# One Nanobody, One Small Regulator: Weighing Changes at the Interface

A lysine stands out on this target: a long, positively charged side chain on a helix, beside oily neighbors that a binder can cover. The target is a Cro/Cl family transcriptional regulator from a Gammaproteobacteria bacterium, and proteins of this family typically bind DNA. The binder is a nanobody, a single antibody domain that makes most of its contacts through three loops, CDR1 to CDR3.

The structures and binding effects described here are all computed, and no experiment has yet tested them.

Target sequence: MQGVPLKQLVAELGPAKVGKMLGVSHQGITKAVEAGRDIVITLLSDGKAKGVERSEFPKAKKKAAPD

Starting nanobody: DVQLVESGGGLVQAGGSLRVSCAASGRTSDIIVVGWFRQAPGKEREFVAAIIWSSGSTYYADSVKGRFTISRDSAKNTVYLQMNSLKPEDTAVYYCAAIEVPDDDNDDSYEASYYWGQGTQVTVSS

Predicted structure:
Amino acid sequence: MQGVPLKQLVAELGPAKVGKMLGVSHQGITKAVEAGRDIVITLLSDGKAKGVERSEFPKAKKKAAPD
Amino acid sequence: DVQLVESGGGLVQAGGSLRVSCAASGRTSDIIVVGWFRQAPGKEREFVAAIIWSSGSTYYADSVKGRFTISRDSAKNTVYLQMNSLKPEDTAVYYCAAIEVPDDDNDDSYEASYYWGQGTQVTVSS
């Protein structure tokens, strides 16, 4: 799989299995999804899964949350 | 352990079709993903297609979208790659791969296991 959003893969497999596939605790996976991190999952040429966090180029300024 | 055996490779003319199979045996209950990769002479091995075991969701490399279809037969623990509209550029050894994740309650375990078949040759002549 190439470029599958982390949230989609977690919906299909659950955070525990995704965590074990990536070498990350299931809590770490859940936190990344809840935070809305833009992470995509790819299969490498050795068959291992890898998460890649995308960022804008150039980087957009983050709006401050209202008080 | 999981063993993967590919079959169905051969020689086919451009524009033709071929189906390759990947039979899984051994302890297969914890497989979560099965995929196909290929390696042409002088090139790095590349991803072709994958299927999520539980959901049946499928994913493809851009170079094969619309021409190749991955599917599974859960009763036979077998994954298929149907290759249509074949091109000489599809010539490669096709490898089946699987990801296994233990189905246990131990949150401290992050180990996945990775399995590969021996490959099956697909040759597309012009």

Residues are numbered sequentially along each chain. The lysine is target Lys20, and in the starting model Asp104 of the nanobody's CDR3 forms a salt bridge with it. Nearby, Ile32 (CDR1), Ile52 (CDR2) and Ile99 (CDR3) cover target Leu13 and Met21, while CDR2 hydrogen-bonds to target Glu12. Framework residues Phe37 and Phe47 rest against target Leu43.

Each step below tests one or two changes on the current lead, the best design so far. Try to guess each answer before reading it.

## Ser55 to Gly with Pro102 to Gln

Q: In CDR2, Ser55 hydrogen-bonds to target Glu12. In CDR3, Pro102 only brushes target Lys20. What happens when they become Gly and Gln?

A: The pair is predicted to be beneficial, and both changes carry forward. Gly55 keeps little contact with Glu12, while the backbone of Gln102 now hydrogen-bonds to Lys20. Proline's ring limits backbone hydrogen bonding, so the gain at 102 may outweigh the loss at 55. The changes came together, so neither earns the credit alone.

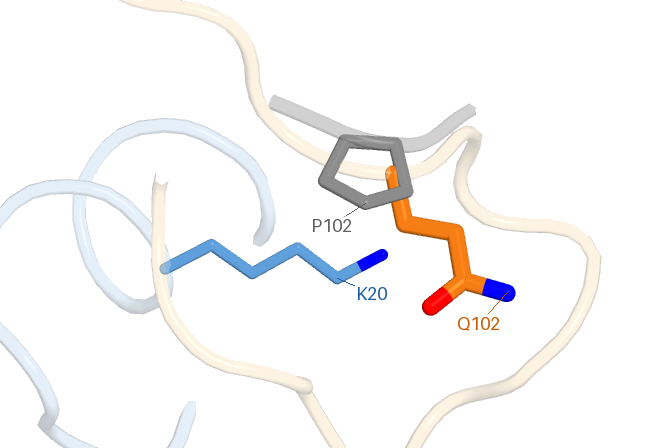
Pro102 to Gln beside target Lys20, with the old side chain gray, the new one orange and the target residue blue. In every panel, a dashed line is a polar contact in that particular model; the text goes by what most predictions agree on, which may be fewer bonds.

## Ile52 to His

Q: Ile52 in CDR2 lies against target Glu12 and Leu13. How does a histidine do in its place?

A: By the model, this version is far less likely to bind, and Ile52 stays. The prediction no longer settles on a reliable placement, so there are no new contacts to compare. Histidine is more polar than isoleucine, which may suit a place beside Leu13 poorly.

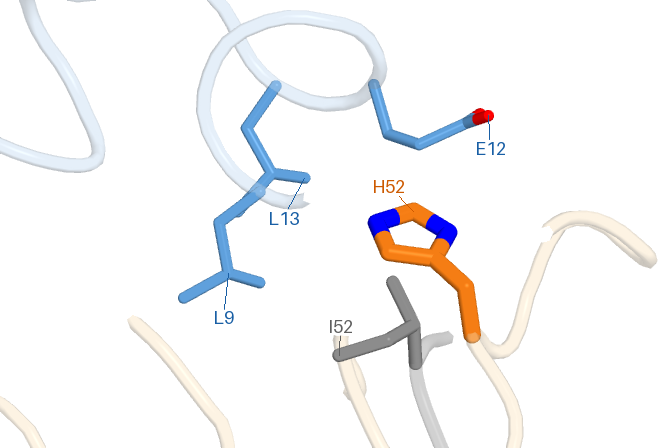
Ile52 to His, with target Leu9, Glu12 and Leu13.

## Ile32 to Val with Tyr114 to Asn

Q: Ile32 in CDR1 covers target Leu13, Lys17 and Met21. Tyr114 in CDR3 lies on target Gly47 and Lys48. What if the first loses a little bulk and the second becomes a small polar residue?

A: The double change comes out behind in the prediction, so the current lead is unchanged. Val32 still reaches Leu13 and Met21 but not Lys17. Asn114 swaps its packing for a hydrogen bond to the backbone of Gly47. Less buried surface at both places is a plausible reason, though the step cannot separate them.

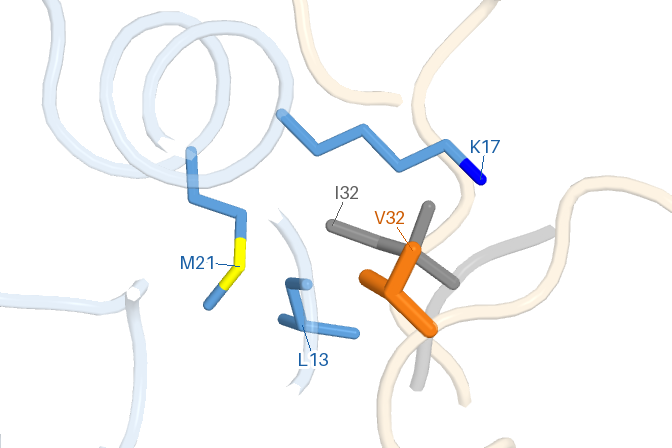
Ile32 to Val, with target Leu13, Lys17 and Met21.

## Ile99 to Leu with Tyr114 to Asn

Q: Ile99 in CDR3 packs against target Met21. Here it becomes leucine, a residue of equal size but different shape, while Tyr114 again becomes asparagine. Does this pairing fare differently?

A: It is expected to hurt, and neither change is kept. Leu99 holds the same contact with Met21, while Asn114 gives up Gly47 and Lys48 for a hydrogen bond to the backbone of target Asp46. The lost aromatic packing at 114 is a reasonable suspect, but a cost from Leu99 is not excluded.

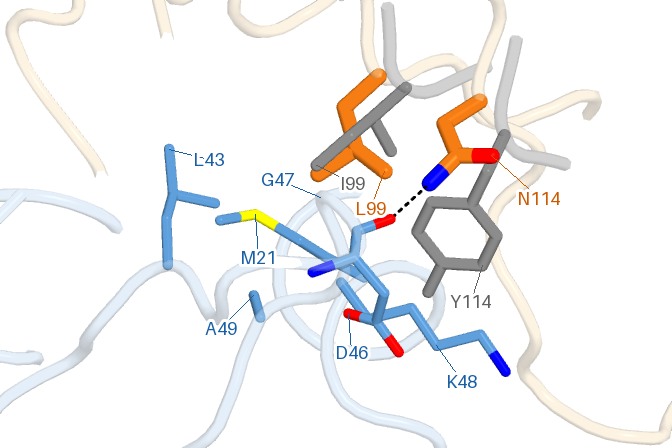
Tyr114 to Asn and Ile99 to Leu, with target Met21, Leu43, Asp46, Gly47, Lys48 and Ala49.

## Ile52 to Tyr with Ala112 to Pro

Q: Ile52 still touches target Glu12 and Leu13, and Ala112 in CDR3 makes only slight contact with target Lys20 and Met21. What do a large aromatic at 52 and a proline at 112 bring?

A: This version comes out ahead in the prediction, and both changes join the current lead. Tyr52 spreads over target Val4, Leu9, Leu13 and Met21, and Pro112 now packs against Met21. Some contacts elsewhere go, including a hydrogen bond from Tyr59 to target Gln8. Broader nonpolar coverage may explain the gain, shared between the two changes.

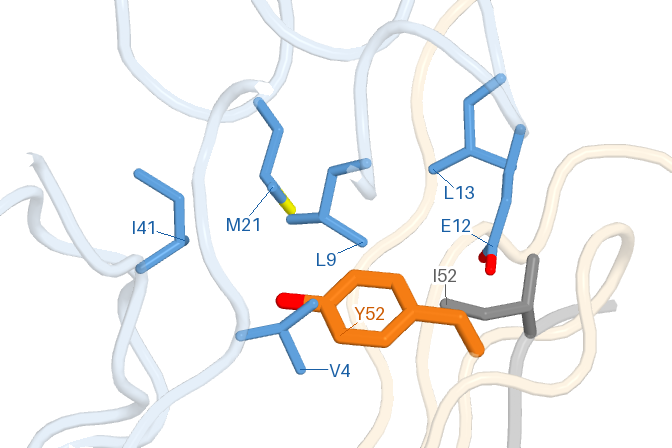
Ile52 to Tyr, with target Val4, Leu9, Glu12, Leu13, Met21 and Ile41.

## Ile32 to Tyr

Q: Ile32 sits on target Leu13, Lys17 and Met21. Can a tyrosine work here too?

A: The change is predicted to be strongly deleterious, and Ile32 remains. The model finds no dependable arrangement of the two proteins. Tyrosine is larger and more polar than isoleucine, so it may simply not fit this spot.

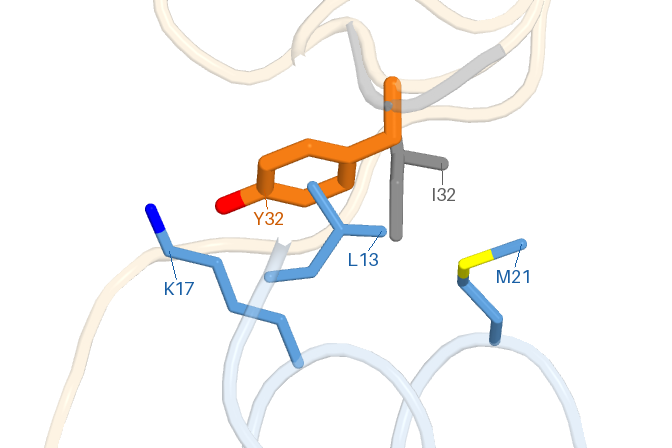
Ile32 to Tyr, with target Leu13, Lys17 and Met21.

## Asp104 to Glu with Pro112 to Thr

Q: Asp104 in CDR3 now hydrogen-bonds to target Lys20 through its backbone, and Pro112 packs against target Met21. What follows from a longer acid at 104 and a threonine at 112?

A: Binding is far less likely, by the model, and the current lead keeps Asp104 and Pro112. The predicted complex loses its definition, so neither new residue has contacts to report. Glutamate keeps the negative charge, so charge alone does not secure this region. Its extra length or the more polar Thr112 could be at fault.

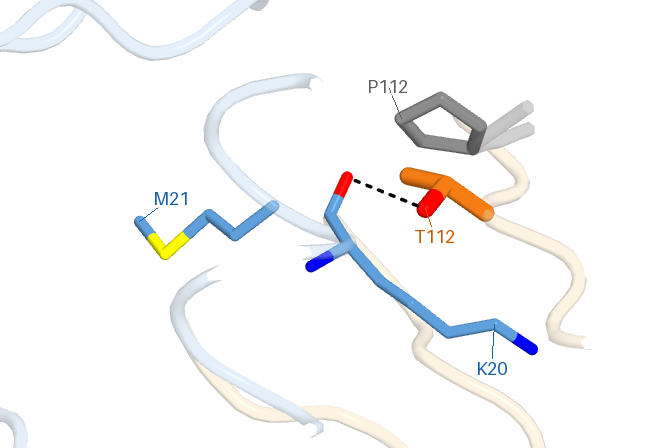
Pro112 to Thr, with target Lys20 and Met21.

## Tyr59 to Asn with Asp105 to Glu

Q: Tyr59 in CDR2 packs on target Gln2, Gly3, Val4 and Thr42 and hydrogen-bonds to the backbone of target Leu43. Asp105 in CDR3 has no lasting contact with the target. What if 59 shrinks to asparagine and 105 lengthens to glutamate?

A: The step is expected to help, and both changes carry forward. Asn59 makes a smaller set of contacts, packing on Gly3 and hydrogen-bonding to its backbone. Glu105 still touches nothing steadily, and Tyr52 lets go of Leu13. Fewer contacts do not explain a gain, so the reason stays open.

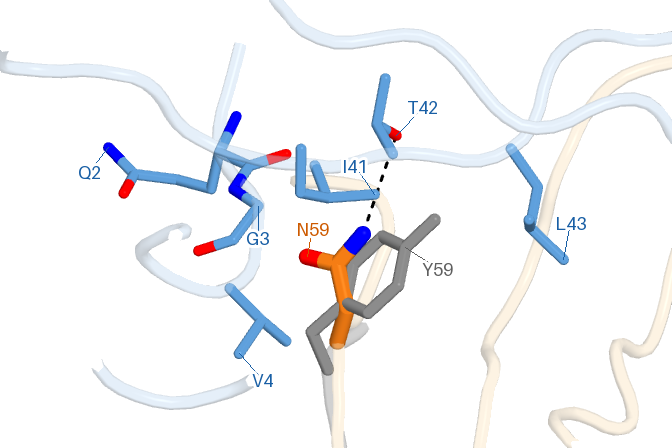
Tyr59 to Asn, with target Gln2, Gly3, Val4, Ile41, Thr42 and Leu43.

## Ser57 to Thr with Tyr114 to Phe

Q: Ser57 in CDR2 packs on target Val4 and hydrogen-bonds to target Gln8 and Glu12. Tyr114 lies on Gly47 and Lys48. One gains a methyl group and the other loses a hydroxyl. Is either noticed?

A: Together they are predicted to be deleterious, and neither is adopted. Thr57 and Phe114 both keep their predecessors' contacts. The losses are elsewhere: Tyr52 leaves Val4, Ile99 leaves Lys48 and Pro112 leaves Met21. The added bulk at 57 might disturb its neighbors, but this pair cannot show it.

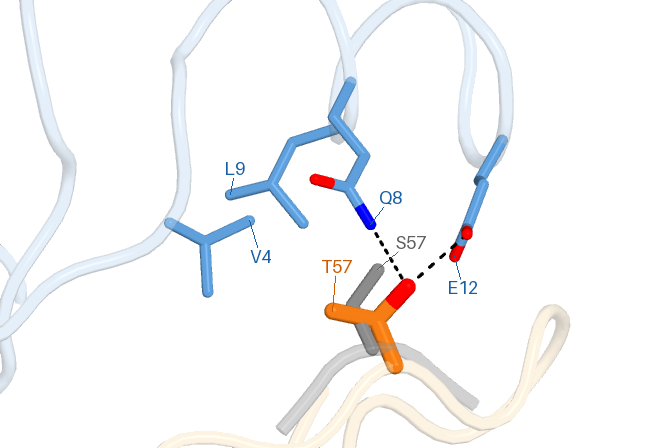
Ser57 to Thr, with target Val4, Gln8, Leu9 and Glu12.

## Tyr52 to Phe

Q: Tyr52 packs on target Val4, Leu9 and Met21. Phenylalanine keeps the ring and drops the hydroxyl. Is the ring enough?

A: The phenylalanine version comes out behind in the prediction, so Tyr52 stays. Phe52 touches the same three residues, so the contacts do not account for the difference. Since only the hydroxyl is gone, its polarity probably contributes something.

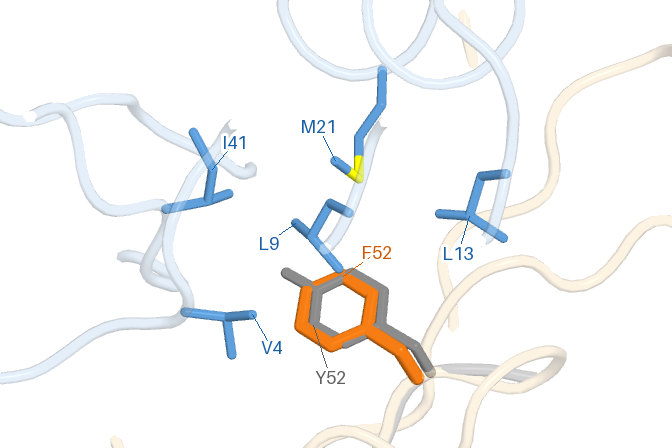
Tyr52 to Phe, with target Val4, Leu9, Leu13, Met21 and Ile41.

## Trp53 to Leu

Q: Trp53 in CDR2 has no lasting contact with the target. Does it matter if this large aromatic becomes leucine?

A: The model rates this version more likely to bind, and Leu53 enters the current lead. Leu53 also makes no steady contact. Nearby, Ser54 gains a hydrogen bond to the backbone of target Glu12, while Ile32 loses Leu13 and Lys17 and Val33 loses Leu43. Any benefit is therefore indirect, and these mixed shifts do not settle its cause.

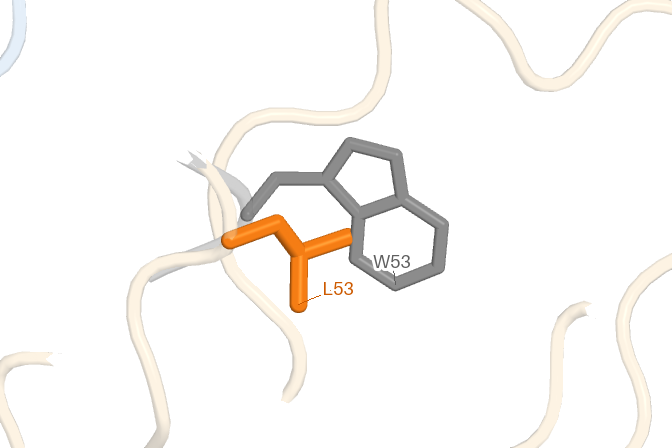
Trp53 to Leu, where no target residue is close enough to be drawn.

## Tyr52 to Ile

Q: Position 52 began as isoleucine, and its surroundings have since changed. What happens if Tyr52, on target Val4, Leu9 and Met21, turns back?

A: Going back is expected to hurt, and Tyr52 is retained. Ile52 meets Leu9, Glu12 and Leu13 but misses Val4 and Met21. Contacts from Ala50, Ser57 and Asn59 also disappear. The smaller side chain probably covers less of the nonpolar surface.

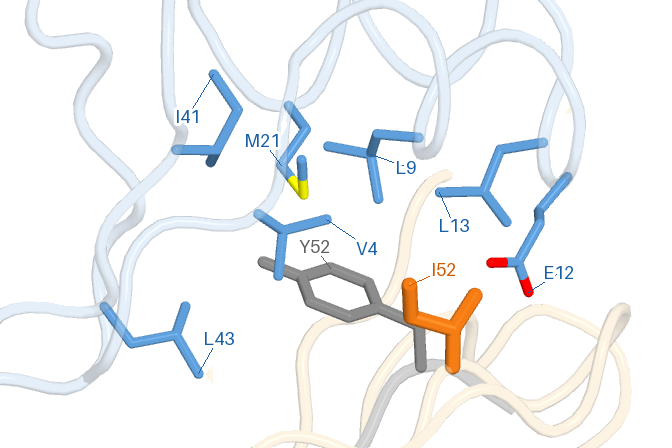
Tyr52 to Ile, with target Val4, Leu9, Glu12, Leu13, Met21, Ile41 and Leu43.

## Gly55 to Asp with Tyr110 to Phe

Q: Gly55 is barely in contact with target Glu12, and Tyr110 in CDR3 only grazes target Lys20. What do an acid at 55 and a plain ring at 110 do?

A: The prediction is that this pair is deleterious, and the current lead stands. Asp55 hydrogen-bonds to Gln8 but sits close to Glu12, which has the same charge. Hydrogen bonds to Glu12 from Ser54 and Ser57 vanish, as does the one from the Gln102 backbone to Lys20. Phe110 touches as little as before. Repulsion between the acids is a likely contributor, though the changes were not separated.

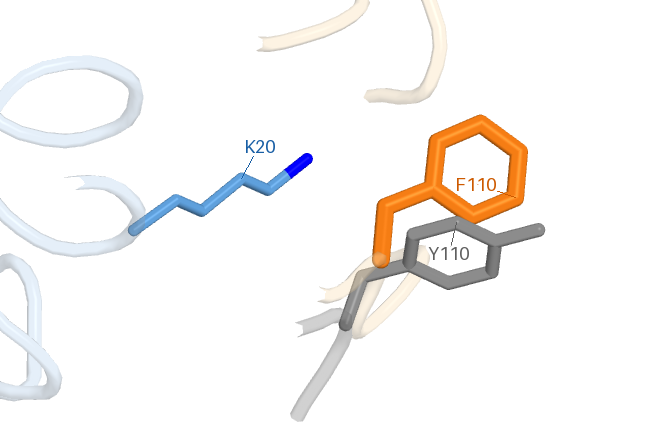
Tyr110 to Phe, with target Lys20.

## Tyr52 to Lys

Q: Tyr52 lies on a mostly nonpolar patch, with target Glu12 not far away. Might a positive charge do well here?

A: By the model, the lysine version is far less likely to bind, and it is set aside. No trustworthy pose emerges. A charged side chain is costly to bury among Val4, Leu9 and Met21, and a nearby acid evidently does not make up for it in the prediction.

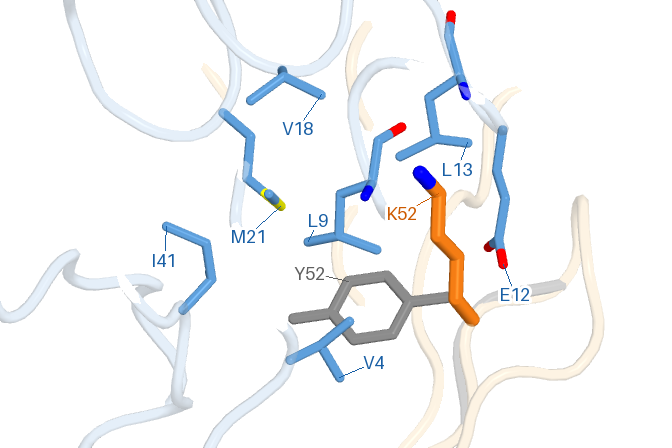
Tyr52 to Lys laid onto the earlier design's pose, with target Val4, Leu9, Glu12, Leu13, Val18, Met21 and Ile41.

## Ile32 to Phe with Asp104 to Gln

Q: Ile32 now packs only on target Met21, and the backbone of Asp104 hydrogen-bonds to Lys20. What if 32 becomes a nonpolar ring and 104 loses its charge?

A: This version falls far behind in the prediction, and both original residues stay. Phe32 actually touches more: Leu13, Lys17 and Met21. But Gln104 has no steady contact, and the backbone hydrogen bonds from Gln102 and Asp107 to Lys20 are lost as well. The weakened hold on Lys20 is the likelier problem, without clearing Phe32.

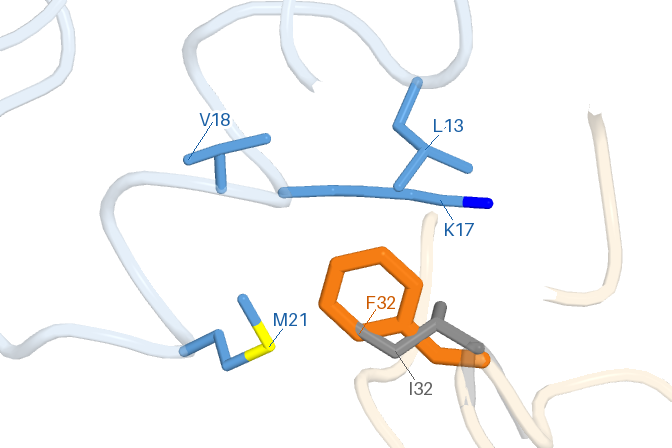
Ile32 to Phe, with target Leu13, Lys17, Val18 and Met21.

## Tyr52 to Arg with Gln102 to Gly

Q: Tyr52 holds its nonpolar patch, and the backbone of Gln102 hydrogen-bonds to Lys20. How do arginine and glycine compare?

A: The pair is expected to hurt badly, and neither is taken up. Again the model cannot place the binder with confidence. Arginine, like lysine, would bring a charge to nonpolar surroundings, which may be the main cost, but Gly102 could add to it.

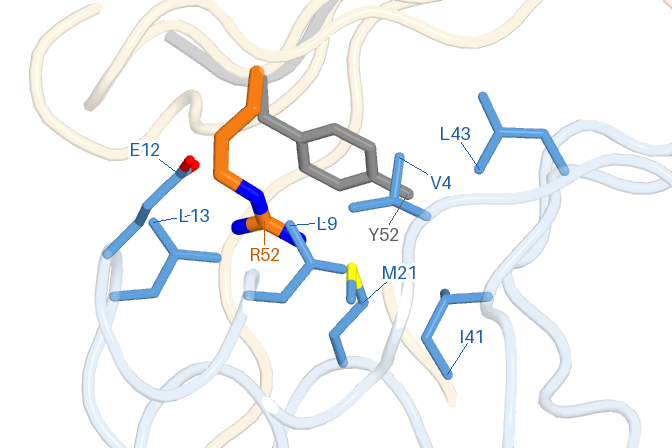
Tyr52 to Arg laid onto the earlier design's pose, with target Val4, Leu9, Glu12, Leu13, Met21, Ile41 and Leu43.

## The best design

The best design is the lead set by Trp53 to Leu. It carries Ser55 to Gly, Pro102 to Gln, Ile52 to Tyr, Ala112 to Pro, Tyr59 to Asn, Asp105 to Glu and Trp53 to Leu, and is predicted to bind far better than the start.

Best nanobody: DVQLVESGGGLVQAGGSLRVSCAASGRTSDIIVVGWFRQAPGKEREFVAAIYLSGGSTNYADSVKGRFTISRDSAKNTVYLQMNSLKPEDTAVYYCAAIEVQDDENDDSYEPSYYWGQGTQVTVSS

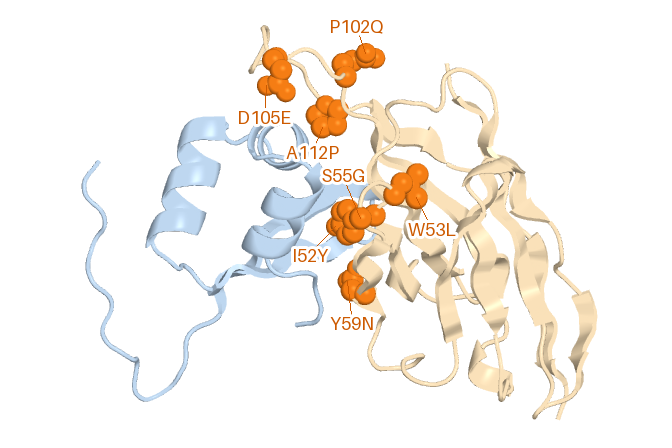
The whole complex, target pale blue and binder pale orange, with the side chains that differ from the start as orange spheres.

## What this target wants from a binder

The predictions favor a large aromatic with a polar edge at binder position 52, over target Val4, Leu9 and Met21. Tyrosine outranks phenylalanine and isoleucine there, and lysine does far worse. Arginine fails too, though in a pair, and histidine failed in the earlier isoleucine background.

At position 32, against Met21, they favor isoleucine. Tyrosine alone is strongly disfavored; valine and phenylalanine also fall behind, but only in pairs.

Around target Lys20, they favor a CDR3 with Asp104 and Gln102 that hydrogen-bonds through its backbone. Both replacements of Asp104 do far worse, each alongside another change. Tyr114, over Gly47 and Lys48, looks worth keeping on similarly paired evidence.

Near target Glu12, small polar or neutral residues suit CDR2: Ser54 and Ser57 hydrogen-bond to it, and Gly55 stays out of the way. A further acid there is best avoided.

Pro112 and Asn59 belong to favored pairs, so their own shares are unknown. Leu53 helps in the prediction without touching the target, a reminder that contacts alone do not tell the whole story.